User: The target is a bacterial hydrogenase maturation protease.

Target sequence: MSMQLVVIAVGNDARGDDALGPLLLDRVVKAGFPGVRAQLEFQLQVEHALDISGAGLVLFIDAAHGLHTPYELSELEPARATPAFSHALAPAAVLAVLEQLEGHAPPAFLLRVRGEQFGLGDSLSPLAEAALPLAWELLATLLSAPSLAAWRRLLRVQLPQPS

Starting minibinder: KSYYQRIIYFLNPSEIINLILYLADKDGKIIKESLEEAREVIKIVEKDLAPFFTDKQLKALQKVKEVVEKNLKQFQ

All structures and binding changes here are computed predictions, not measurements.

The first candidate is Y22F, in binder helix 2, where the tyrosine rests against target P83. Is it predicted to bind more tightly than the starting design?

Expert: No, predicted binding is essentially unchanged. F22 leans on target A84 instead, and the hydroxyl appears dispensable. The starting design remains the reference, the best design so far, on which each candidate is built.

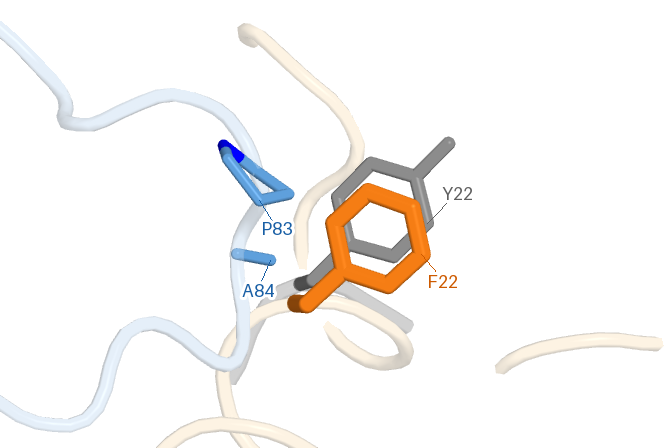
Y22F near target P83 and A84, with the old side chain gray, the new one orange and target residues blue. In every panel, a dashed line is a polar contact in that particular model; the text goes by what most predictions agree on, which may be fewer bonds.

User: Binder I17 in helix 2 contacts target V46, and binder Q57 in helix 4 hydrogen-bonds to target E47. What's the predicted outcome of I17S with Q57I?

Expert: A large reduction, with no reliable placement of the binder. Serine offers less nonpolar surface and isoleucine cannot make the side-chain hydrogen bond, so either could be responsible.

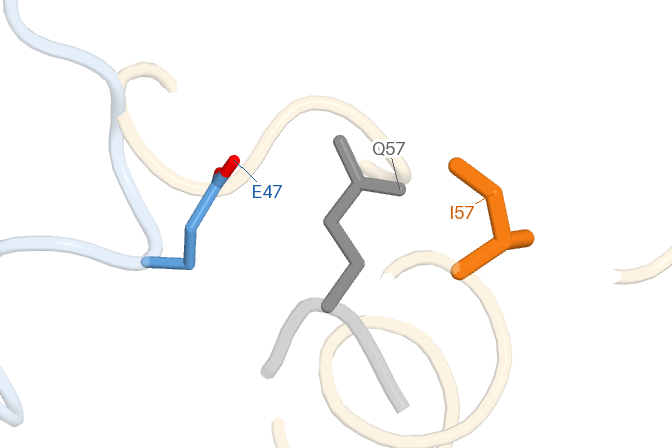
Q57I near target E47, with the variant laid onto the earlier design's pose.

User: Binder K63 in helix 4 lies against target L101. Is K63N expected to outperform the reference?

Expert: No, it is predicted to underperform, and its position on the target is uncertain. Asparagine may be too short and polar to replace lysine's hydrocarbon stem against a leucine.

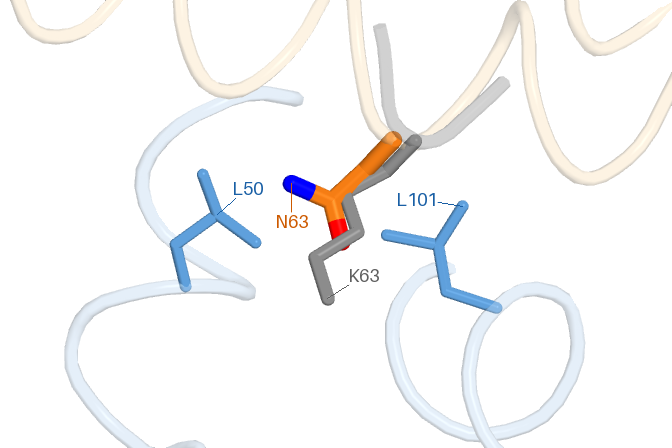
K63N beside target L50 and L101.

User: Binder Y22 meets target P83, while binder G28, in a loop, grazes target R80. True or false: with Y22D and G28Q, predicted binding falls below the reference.

Expert: True, far below, and no dependable complex emerges. Replacing a ring with a charge beside proline may be costly, as may losing a flexible glycine.

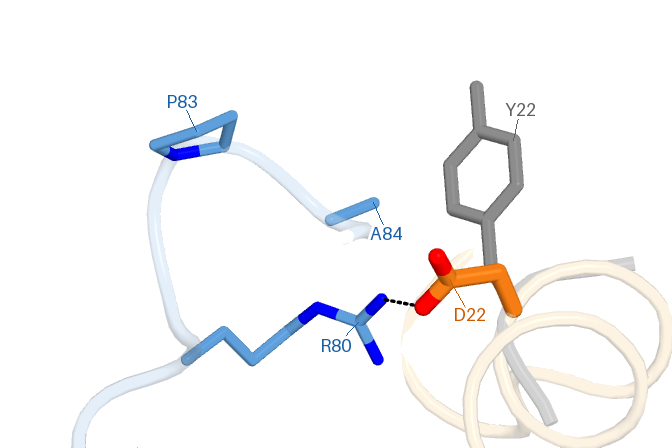
Y22D near target R80, P83 and A84.

User: Binder loop residue N12 brushes target H87, and binder L21 in helix 2 sits against target V97 and Q100. In what direction, if any, would N12Q with L21M move predicted binding?

Expert: Downward. The modelled arrangement is too uncertain to explain why these conservative mutations hurt, or which matters more.

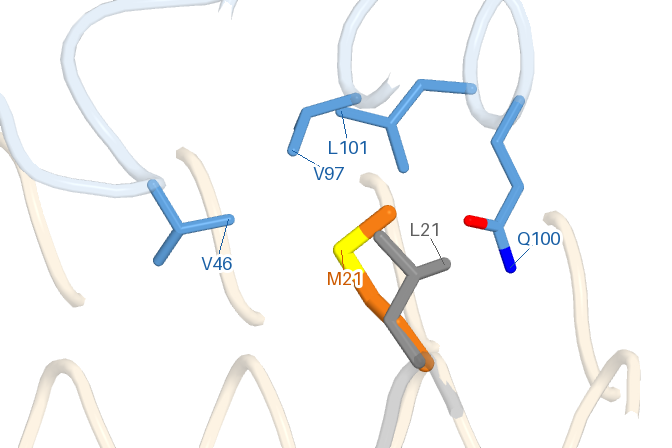
L21M among target V46, V97, Q100 and L101.

User: Binder S14 in helix 2 contacts target Q45 and hydrogen-bonds to E47. Will the target be bound less tightly after S14H plus L21N, which replaces the leucine facing target V97 and Q100?

Expert: Yes, much less tightly in the prediction, with no settled binding mode. Histidine may crowd the serine's site, and asparagine probably suits the leucine's largely nonpolar patch poorly.

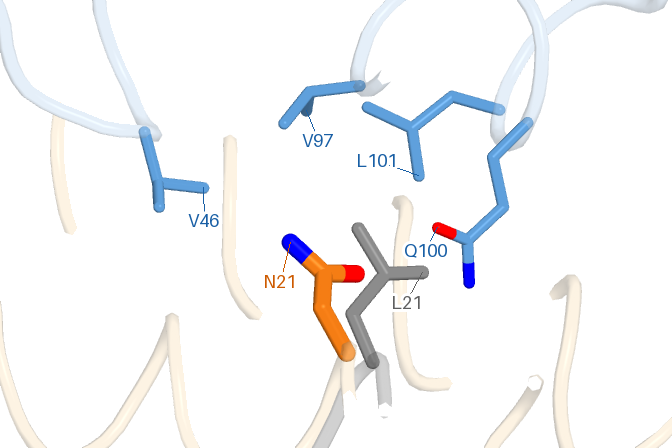
L21N among target V46, V97, Q100 and L101.

User: Y22N and K63F change the binder residues touching target P83 and L101, respectively. Does this candidate bind more tightly than the reference?

Expert: No, computed binding is far weaker, and the new contacts cannot be trusted. Losing the ring at 22 is a plausible cause, though the bulky phenylalanine may contribute.

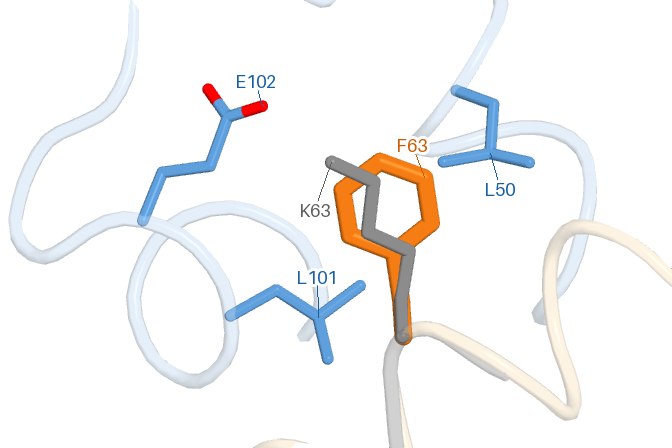
K63F near target L50, L101 and E102.

User: Binder loop residue D25 makes a salt bridge and a backbone hydrogen bond with target R80. What's the outcome of D25S?

Expert: A large predicted improvement, making this the new reference. S25 loses both links and only skims target Q100, but binder N18 gains a hydrogen bond to target R80, and binder L21 a backbone hydrogen bond to target Q100. Removing the aspartate may let helix 2 settle more favorably.

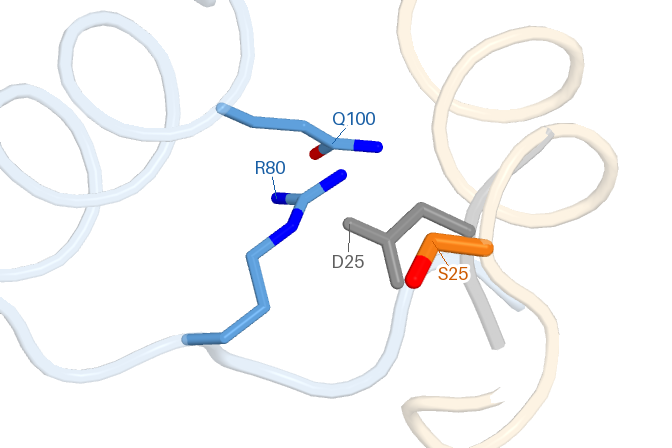
D25S with target R80 and Q100.

User: Binder I17 rests on target V46, and binder V64 in helix 4 just reaches target L101. Does I17E with V64K outperform the reference?

Expert: No, it is predicted to underperform badly, without a clear docking position. Both mutations put charges against nonpolar side chains, where shedding water is probably costly.

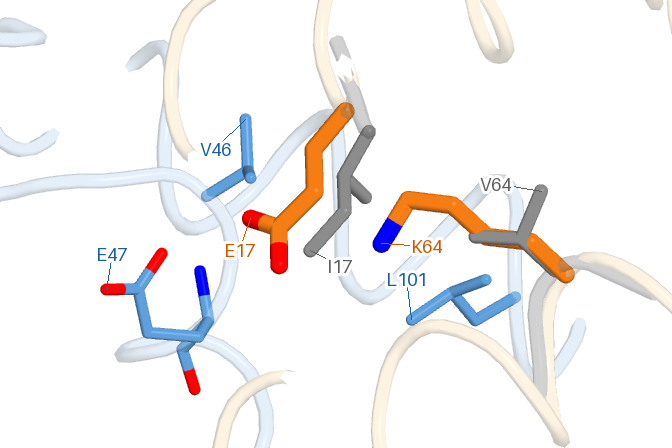
I17E and V64K near target V46, E47 and L101, with the variant laid onto the earlier design's pose.

User: Binder S14 hydrogen-bonds to target E47, and binder Y22 covers target P83. True or false: with S14N and Y22E, the binder no longer binds as well as the reference.

Expert: True, modelled binding is much poorer, and the geometry is unresolved. Asparagine may not reproduce serine's hydrogen bond, and glutamate is an unlikely substitute for an aromatic ring.

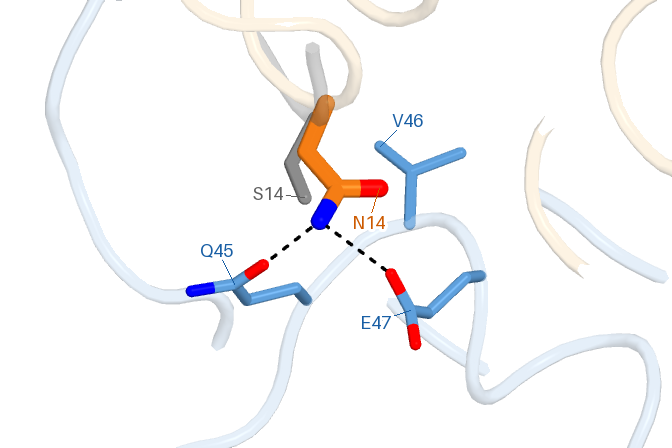
S14N beside target Q45, V46 and E47.

User: In binder helix 4, K56 forms a salt bridge with target D51, and both it and Q57 contact target E47. Which way, if any, would K56E with Q57M move predicted binding?

Expert: Sharply downward, leaving no credible model of the complex. E56 probably repels this acidic patch, while methionine cannot replace glutamine's hydrogen bond.

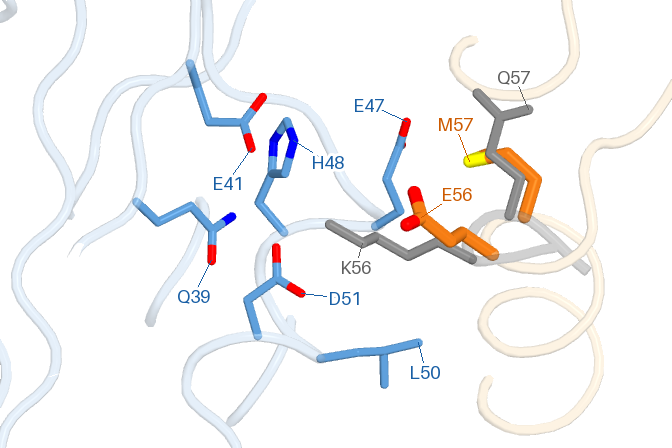
K56E and Q57M near target E41, E47 and D51.

User: S14L and Y22I replace the binder's serine at target Q45 and E47 and its tyrosine at target P83. Will the target be bound less tightly?

Expert: Yes, far less tightly by prediction, and the binder's placement is doubtful. Leucine lacks serine's hydroxyl and isoleucine lacks a flat ring, so nonpolar bulk at both sites is apparently not enough.

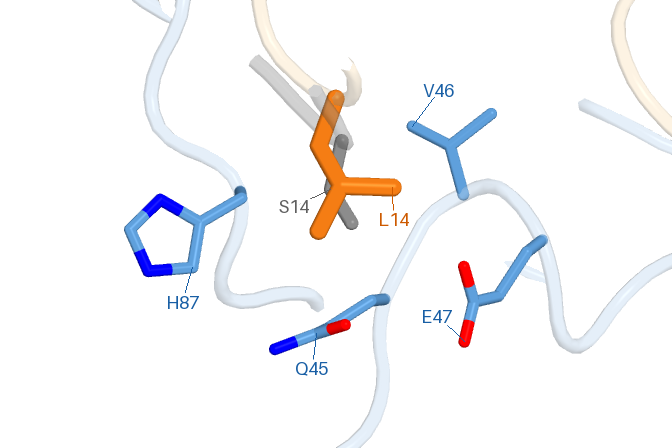
S14L near target Q45, V46, E47 and H87.

User: Binder S25 lightly touches target Q100, and binder A60 in helix 4 meets target E47 and L50. Does S25A with A60L bind more tightly than the reference?

Expert: Yes, predicted binding is much tighter, and both mutations carry forward. A25 makes a backbone hydrogen bond to target R80, and L60 reaches target V46 as well as E47 and L50. Binder K63 shifts from target L101 to L50, while binder V64 closes onto target L101. Binder N18 loses its hydrogen bond to target R80, and binder K56 its close packing with target D51. Leucine plausibly fills space that alanine leaves empty, but neither mutation can be credited alone.

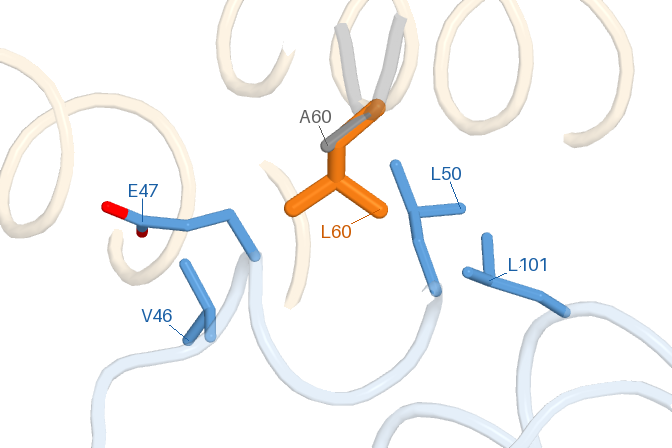
A60L among target V46, E47, L50 and L101.

User: Binder L19 in helix 2 contacts target F85, and binder V64 contacts target L101. What's the outcome of L19V with V64I?

Expert: A reduction in predicted binding. I64 still meets target L101, now joined by binder L60, but V19 has no consistent target contact. Valine may be too short to reach F85, though a cost from V64I cannot be excluded.

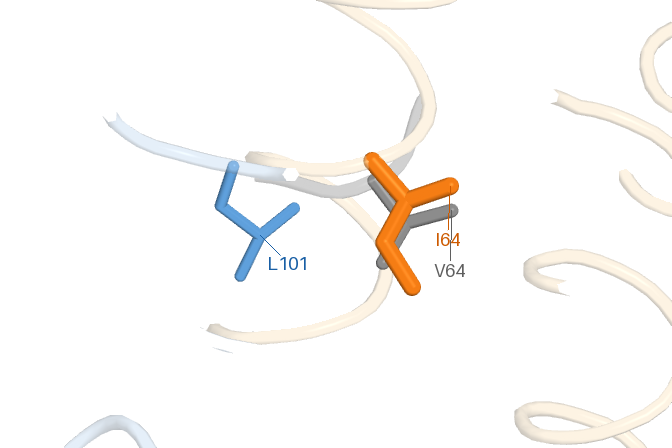
V64I beside target L101.

User: In binder helix 2, N18 lies against target V46 and L19 against target F85. Does N18L with L19I outperform the reference?

Expert: Yes, it is predicted to outperform, and it becomes the reference. L18 keeps the contact with target V46, I19 spans target P83 and F85, and binder L11 also reaches F85. A better nonpolar match is the likely reason, though each mutation's share is unknown.

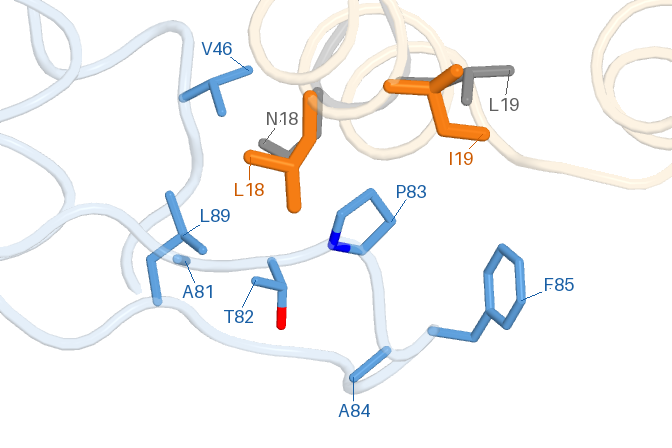
N18L and L19I near target V46, P83, F85 and L89.

User: Binder Q57 still touches and hydrogen-bonds to target E47. True or false: with Q57I alone, the binder no longer binds as well as the reference.

Expert: True, it is predicted to bind less well. I57 stays against E47 and binder K56 gains contact with target L50, but the hydrogen bond is gone, suggesting that this glutamate prefers a polar partner.

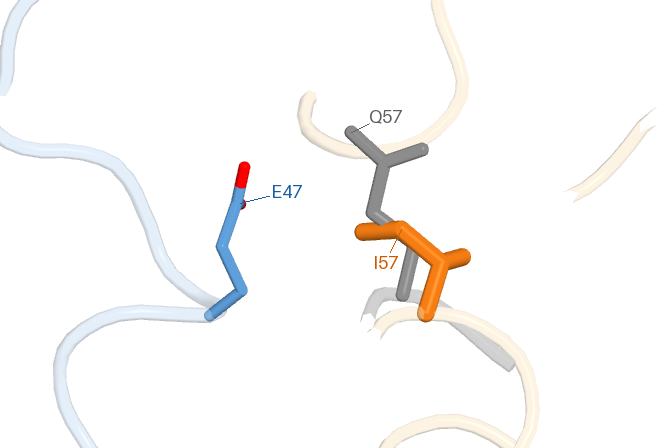
Q57I beside target E47.

User: Which design is best overall?

Expert: The one carrying N18L, L19I, D25A (by way of serine) and A60L. Its predicted binding is far better than the starting design's, and its interface is modelled with confidence.

Final sequence: KSYYQRIIYFLNPSEIILIILYLAAKDGKIIKESLEEAREVIKIVEKDLAPFFTDKQLKLLQKVKEVVEKNLKQFQ

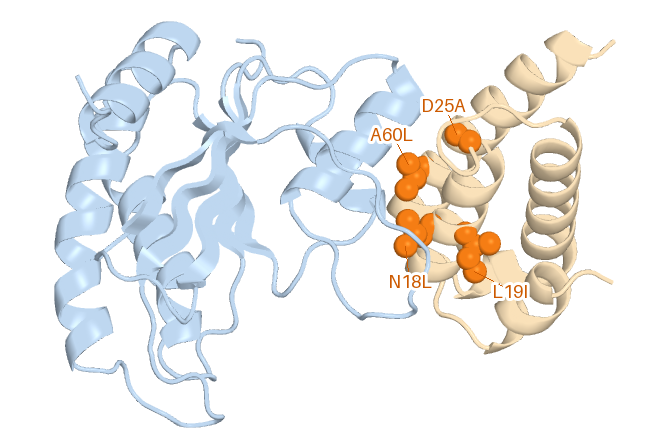
The final complex, with the target pale blue, the binder pale orange and side chains that differ from the start as orange spheres.

User: What does this target want from a binder?

Expert: The predictions favor broad nonpolar coverage of target V46, L50, V97 and L101, supplied by binder I17, L18, L21, L60, V64 and V67, with the long K59 and K63 side chains alongside. At the target loop bearing P83 and F85, they favor binder I7, L11, I19 and an aromatic ring at 22.

They also favor polar partners for the target's acids: binder S14 and Q57 for E47, and binder K56 for D51. At binder position 25, a small neutral residue fares better than aspartate, despite the lost salt bridge.

They disfavor isoleucine at binder position 57 and asparagine at 63. Charges facing the nonpolar patches, an acid at 56, larger residues at 14, a shorter one at 19 and loss of the ring at 22 also look worth avoiding, though that evidence comes only from paired mutations.